The target is a response regulatory domain-containing protein from Rhizobiaceae.

Target sequence: MKRAVRQRSAVNVLFVDDEFIEFRSLKKKVADQTEPQINLDYAQSVDDALTKLGDVKFDLILLDNRLMPNSDFRETVPKLRGSGYTGPIGVVSTDVSDGYFQQFPEYGVDFRVGKDEIDADTLQHIIREYVDYDVPEFWKDDYNS

Starting antibody Fv, with heavy (HC) and light (LC) chains each numbered sequentially: VH: QVQLQESGPGLVKPSETLSLTCTVSGFSVSDYDWHWVRQAPGKGLEWLGVIFKDGIIYYNTPFTSRLTISVDTSKNQFSLKLSSVTAADTAVYYCARSSSSDPYHWGQGTLVTVSS VL: EIVLTQSPDFQSVTPKEKVTITCRASQSAFFGLHWYQQKPDQSPKLLIKHIFKLESGIPSRFSGSGSGTDFTLTINSLEAEDAATYYCQQDNLVPYTFGQGTKLEIK

Co-folded model of the target and the binder:
Amino acid sequence: MKRAVRQRSAVNVLFVDDEFIEFRSLKKKVADQTEPQINLDYAQSVDDALTKLGDVKFDLILLDNRLMPNSDFRETVPKLRGSGYTGPIGVVSTDVSDGYFQQFPEYGVDFRVGKDEIDADTLQHIIREYVDYDVPEFWKDDYNS
Amino acid sequence: QVQLQESGPGLVKPSETLSLTCTVSGFSVSDYDWHWVRQAPGKGLEWLGVIFKDGIIYYNTPFTSRLTISVDTSKNQFSLKLSSVTAADTAVYYCARSSSSDPYHWGQGTLVTVSS
Amino acid sequence: EIVLTQSPDFQSVTPKEKVTITCRASQSAFFGLHWYQQKPDQSPKLLIKHIFKLESGIPSRFSGSGSGTDFTLTINSLEAEDAATYYCQQDNLVPYTFGQGTKLEIK
Repeated sequence: MKRAVRQRSAVNVLFVDDEFIEFRSLKKKVADQTEPQINLDYAQSVDDALTKLGDVKFDLILLDNRLMPNSDFRETVPKLRGSGYTGPIGVVSTDVSDGYFQQFPEYGVDFRVGKDEIDADTLQHIIREYVDYDVPEFWKDDYNS
Repeated sequence: QVQLQESGPGLVKPSETLSLTCTVSGFSVSDYDWHWVRQAPGKGLEWLGVIFKDGIIYYNTPFTSRLTISVDTSKNQFSLKLSSVTAADTAVYYCARSSSSDPYHWGQGTLVTVSS
Repeated sequence: EIVLTQSPDFQSVTPKEKVTITCRASQSAFFGLHWYQQKPDQSPKLLIKHIFKLESGIPSRFSGSGSGTDFTLTINSLEAEDAATYYCQQDNLVPYTFGQGTKLEIK
């Protein structure tokens, strides 16, 4: 007997980056993704992200490390955590392997990923590992089914 | 052209300091992270330490008291010094480059024998 | 420290067989898990980066999978040239670590 697997229909992801073209690029890469479907939203700053977190429940934040000159996750992530957001936060950067990134867990960062590594497949893996959504199940027929 | 080339003495006496240099060509040493990894004959790979491009250095725990990694930007080189060596430090020593998107790109390795 | 334990340590295999090598991490390596091949008297060669991403120039018979603490390298149809020692490596958190290695030999 064939068992059906149920999937959550969408995962809400907030992409925080001061360059809109980066959002547009990622949105194109995930446009055809259906398992799970990704609802990608955009914030241009930490303040914009805080406003959106007040209005929408997000399952994942992807945060660019260099939103402003002389700023990085050590300043920005505590502000997002201070808002009451408890979901996963991943930091995105071209310098994600720099030595100061070894501090990332201390500031409430769950993972880090290079900008060159983000595509639909990578985001799908991130969602499967970090996002707490309904897990696909085989048909859970009671003995009455 | 060789991109990473390890150099140094192939024989070091016990209790002395092992010194190796990795000469980098085709890249600026300032743009990448640089590692030392070693492999004793017939054994596995052992990570020794890294100097990140932001200048932060980490050593593997057994080596914190004996190992020094440094960079010379004017010569485009990075170096290893391991003090108080014993026969257990006999190994092939590799330098390696990494970045946020690419794990190790390895040098050719150089055998260092610790023997009286 | 993230300890990586490979299995098996050694395997004698026949050409064209499917080979599976596992790497278990003592704590999550997240996305920072990579696979290398090393042939005698050679430097290690990157096969798979970031769990599943095949490095350019590596044959498609190699694949990687897994997540969190459990990772797998698969050689779908072994070729004679694949006789080598295979290492997993993590670069999520210092100190960076390697698995102890898995040696494959051809029967």

All structures and binding effects here come from computation, not measurement.

Checked in silico, LC F31L looks like an upgrade. In CDR-L1, LC Phe31 rests against target Thr122, whereas the leucine lies against target His125. LC Phe52 loses its contact with that histidine, and HC Lys53 gains a salt bridge to target Asp95. A smaller, still hydrophobic side chain may fit this target helix more comfortably. This candidate becomes the reference.

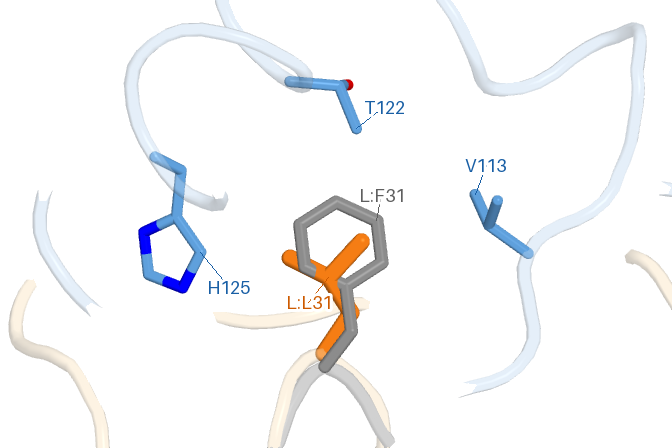
LC F31L is shown with the old side chain in gray, the new one in orange, and target Val113, Thr122 and His125 in blue. The close-ups each come from a single predicted structure, whose polar contacts are dashed; the description keeps to bonds found in a majority of the models.

For LC L31D, the prediction is much weaker binding than the reference. Aspartate gives up the packing against target His125 and only grazes target Arg112 and Val113. A charged group is costly to strip of water, and this one forms no salt bridge in return, which may explain the drop. Leucine stays.

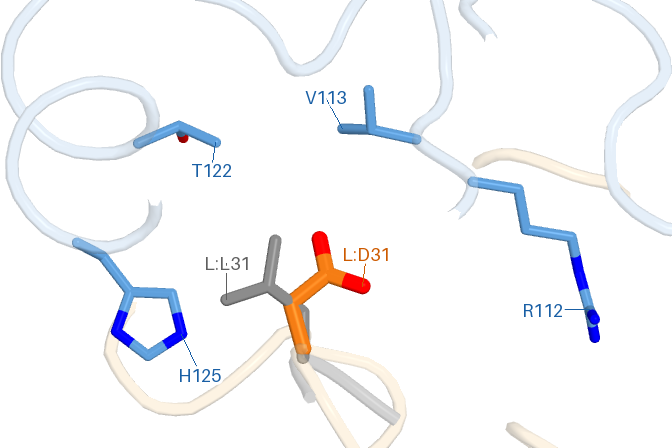
LC L31D is shown with target Arg112, Val113, Thr122 and His125.

The candidate combining LC L31F and LC L93F shows poorer predicted binding. The restored LC Phe31 touches target Thr122, His125 and Ile126, while LC Phe93 in CDR-L3 keeps leucine's contact with target Phe104 and adds target Pro105. However, LC Phe30 loses target Ile126, and LC Ser28 loses a hydrogen bond to target Glu129. The rings may gain contacts at their neighbors' expense. Since phenylalanine is already disfavored at LC position 31, LC L93F cannot be judged separately. Neither is kept.

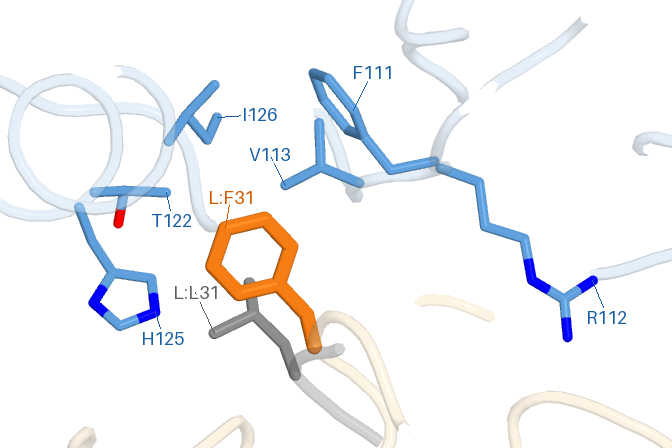
LC L31F is shown with target residues including Thr122, His125 and Ile126.

With HC D54H and HC Y58T, predicted affinity falls sharply. In the reference CDR-H2, HC Asp54 hydrogen-bonds to the backbone of target Gly99 and Tyr100, and HC Tyr58 leans on target Gln102. The candidate cannot be placed reliably on the target, so its contacts are unknown and neither mutation can be singled out. Both are dropped.

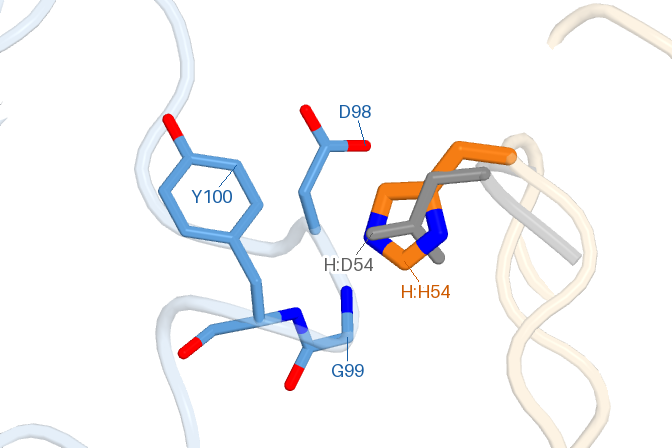
HC D54H, overlaid on the reference pose, is shown with target Asp98, Gly99 and Tyr100.

Given HC D54K, binding is expected to diminish. HC Asp54 sits near the like charge of target Asp98, and lysine turns that pairing into a salt bridge. Yet it forfeits the backbone hydrogen bonds and approaches another positive charge, target Arg66. HC Lys53 also loses its own bridge to target Asp98, and HC Phe52 loses some packing. Aspartate can accept hydrogen bonds from backbone amides, which seems to matter more here than simple charge matching. The reference stands.

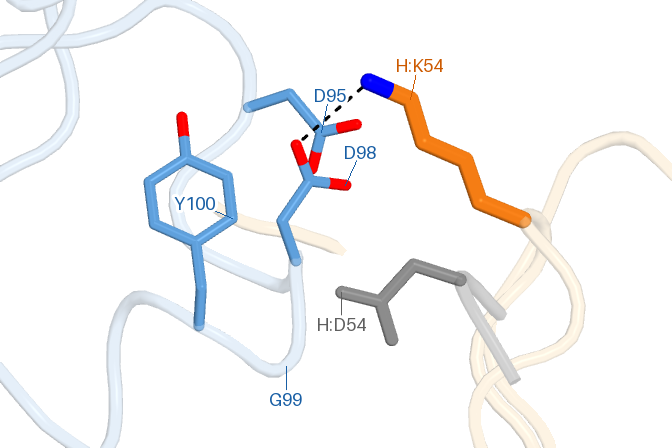
HC D54K is shown with target Asp95, Asp98, Gly99 and Tyr100.

In silico, LC L93E looks like a downgrade. Leucine packs against target Phe104, while glutamate merely brushes target Gln102 and Arg112, without forming a salt bridge. The aromatic ring probably needs a nonpolar partner, and the reference keeps LC Leu93.

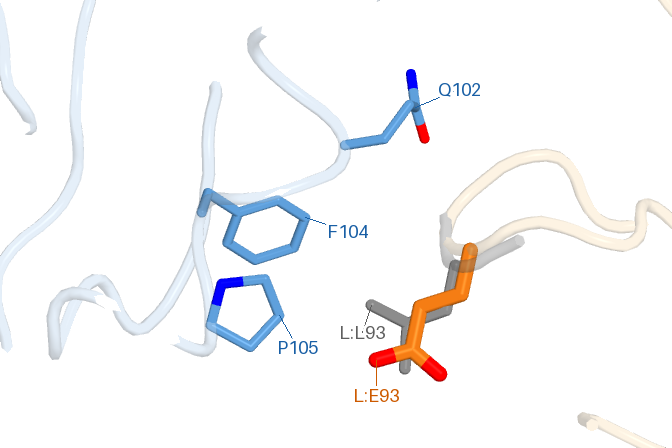
LC L93E is shown with target Gln102, Phe104 and Pro105.

For HC I56Y with LC L31Q, the computed verdict is greatly weakened binding. HC Ile56 in CDR-H2 covers target Gly99 and Tyr100, but tyrosine retains only the glycine contact. Nearby, HC Lys53 loses its bridge to target Asp98, and HC Asp54 its bond to target Tyr100. LC Gln31 trades leucine's packing for glancing contact with target Thr122, His125 and Ile126. Either site could account for the loss, and neither mutation is carried forward.

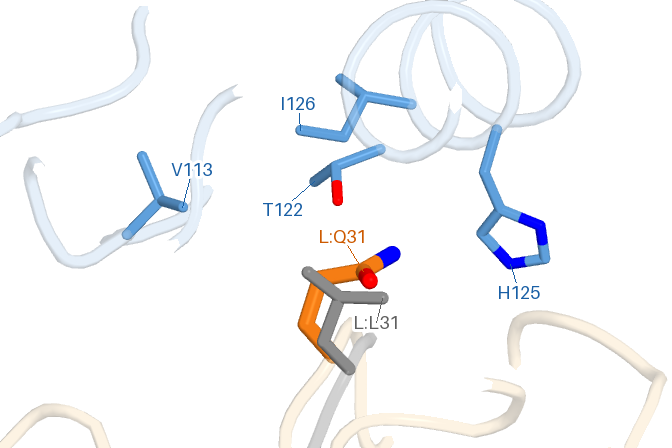
LC L31Q is shown with target Val113, Thr122, His125 and Ile126.

The LC S28Y candidate shows essentially unchanged binding in the model. Tyrosine preserves this CDR-L1 position's hydrogen bond to target Glu129 and adds packing against target Tyr130, while LC Leu31 loses contact with target His125. Gains and losses may cancel, and serine stays.

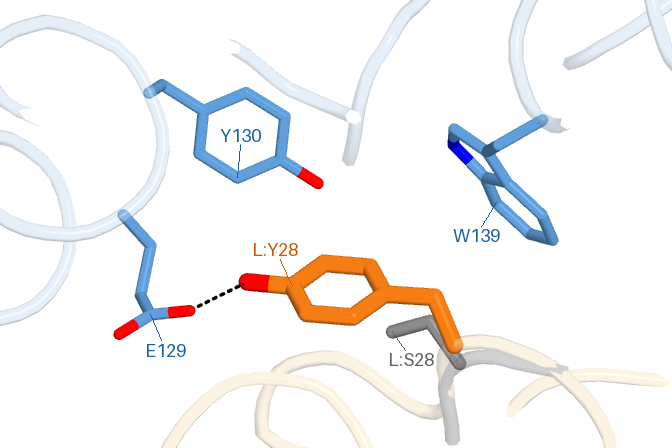
LC S28Y is shown with target Glu129, Tyr130 and Trp139.

Predicted affinity for HC S100K goes down. HC Ser100 in CDR-H3 nestles against target Asp95 and hydrogen-bonds to the backbone of target Val96. Lysine exchanges these contacts for a bond to the backbone of target Thr94, keeping the main-chain bond to target Ser97. It finds no salt bridge in this acidic loop, which appears to suit a short polar side chain better. The reference is retained.

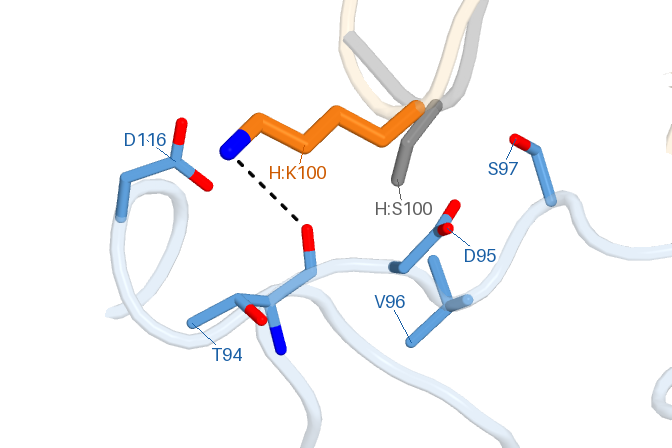
HC S100K is shown with target Thr94, Asp95, Val96, Ser97 and Asp116.

Given HC F52Y and HC I56S, expected binding is about the same. HC Tyr52 in CDR-H2 covers target Ser97, Asp98, Gly99 and Gln102, just as phenylalanine does. HC Ser56 loses isoleucine's packing and scarcely reaches target Gly99, and hydrogen bonds from other residues to target Tyr100 and Ser97 disappear. The contacts do not explain why these losses are tolerated. Neither mutation is adopted.

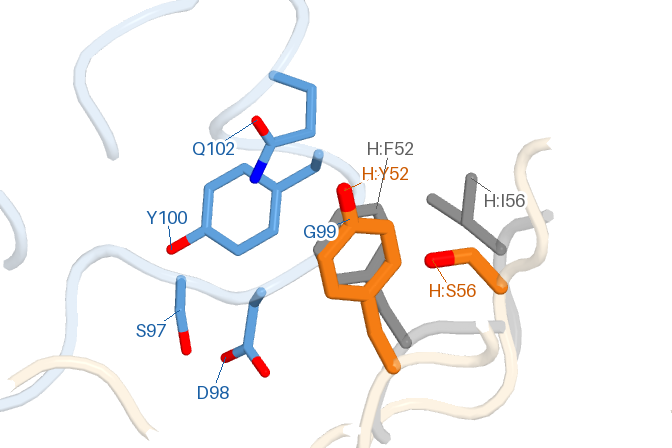
HC F52Y and HC I56S are shown with target Ser97, Asp98, Gly99, Tyr100 and Gln102.

Tested computationally, HC S99G looks like a wash. Serine and glycine both only skim target Ser97, so this CDR-H3 side chain probably contributes little. HC Ser100 loses its main-chain bond to target Ser97, while HC Ser101 gains a hydrogen bond to target Asp116. The reference keeps serine.

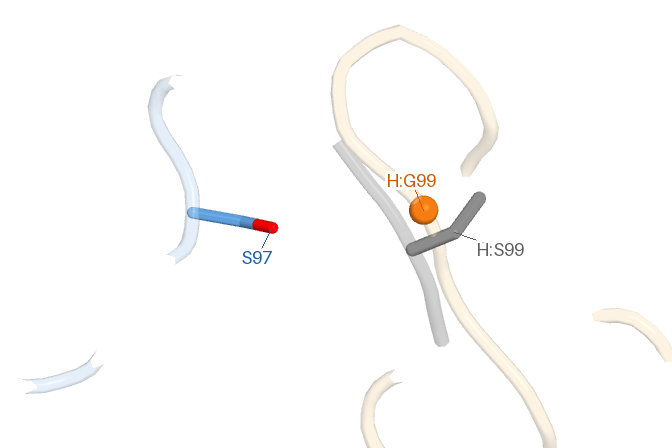
HC S99G is shown with target Ser97.

For HC Y58W with LC D91Y, the prediction is little change from the reference. Tryptophan makes only faint contact with target Gln102, where HC Tyr58 packs. In CDR-L3, LC Asp91 bonds through its backbone to target Arg112, whereas tyrosine has no stable target contact. A new hydrogen bond from LC Asn92 to that arginine may compensate. The pair is set aside.

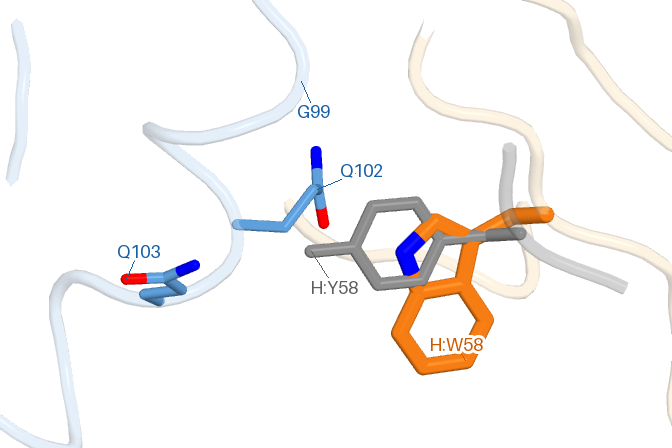
HC Y58W is shown with target Gly99, Gln102 and Gln103.

The candidate carrying LC G32Y and LC K53R shows better predicted binding. LC Gly32 in CDR-L1 has no lasting target contact, but tyrosine hydrogen-bonds to target Glu117 and the backbone of target Arg112. In CDR-L2, LC Lys53 only grazes target Glu117 and Thr122, whereas arginine forms a salt bridge with target Asp119 and a hydrogen bond to target Thr122. LC Asn92 and LC Val94 also gain hydrogen bonds, though LC Asp91 loses its own. Greater reach toward polar partners plausibly helps, but the credit belongs to the pair, and both enter the reference.

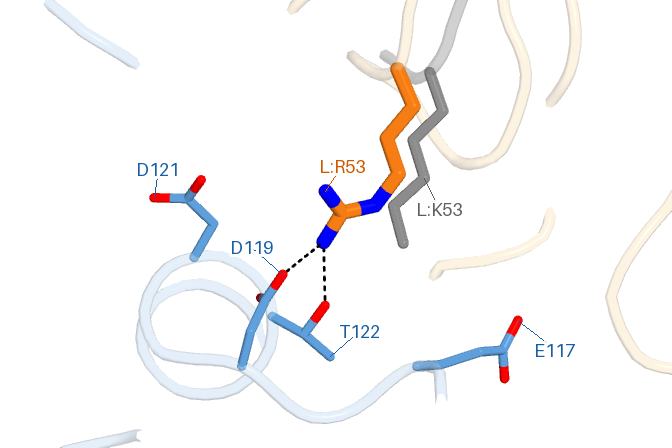
LC K53R is shown with target Glu117, Asp119, Asp121 and Thr122.

With HC S100R and LC F30R, predicted affinity drops steeply. In the reference, HC Ser100 fits against the target loop from Asp95 to Ser97, and LC Phe30 in CDR-L1 sits among target Phe111, Val113, Ile126 and Tyr130. No trustworthy pose emerges for the candidate. A long, charged arginine could disturb either the loop contact or the hydrophobic patch, and the effects cannot be separated. Both mutations are discarded.

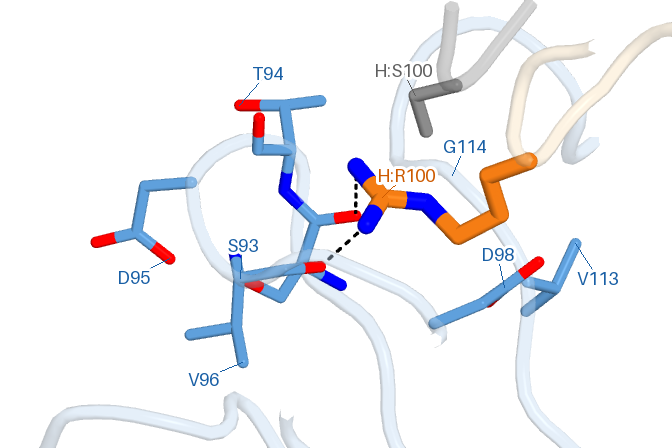
HC S100R is shown with target residues including Thr94, Asp95, Val96 and Asp98.

The best design overall carries LC F31L, LC G32Y and LC K53R. It is predicted to bind far better than the starting antibody, with a confidently modelled interface.

Final sequence: VH: QVQLQESGPGLVKPSETLSLTCTVSGFSVSDYDWHWVRQAPGKGLEWLGVIFKDGIIYYNTPFTSRLTISVDTSKNQFSLKLSSVTAADTAVYYCARSSSSDPYHWGQGTLVTVSS VL: EIVLTQSPDFQSVTPKEKVTITCRASQSAFLYLHWYQQKPDQSPKLLIKHIFRLESGIPSRFSGSGSGTDFTLTINSLEAEDAATYYCQQDNLVPYTFGQGTKLEIK

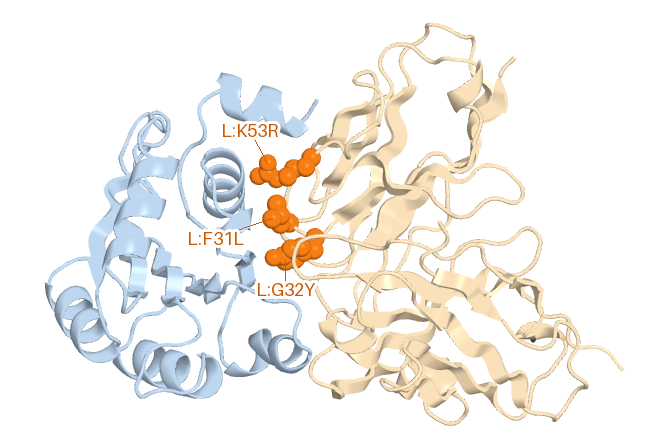
The final complex is shown with the target in pale blue, the binder in pale orange, and the side chains from LC F31L, G32Y and K53R as orange spheres.

Against this target, the predictions favor nonpolar side chains on the hydrophobic patches: LC Phe30 among target Phe111, Val113, Ile126 and Tyr130, and LC Leu93 on target Phe104 and Pro105. At LC position 31 they prefer leucine to phenylalanine and especially to aspartate, although it is not a main contact in the final complex. Around target Arg112, Glu117, Asp119 and Thr122, they favor long hydrogen-bonding side chains, supplied together by LC Tyr32 and LC Arg53.

Along the target stretch from Asp95 to Gln102, the favored arrangement is an aromatic ring at HC position 52, HC Lys53 bridging the aspartates, and HC Asp54 and HC Ser100 bonding to the backbone. LC position 28 and HC position 99 tolerate the changes tried, without predicted gain. The predictions argue against acidic residues at LC positions 31 and 93, and against lysine at HC positions 54 and 100, even though the neighboring target loop is acidic.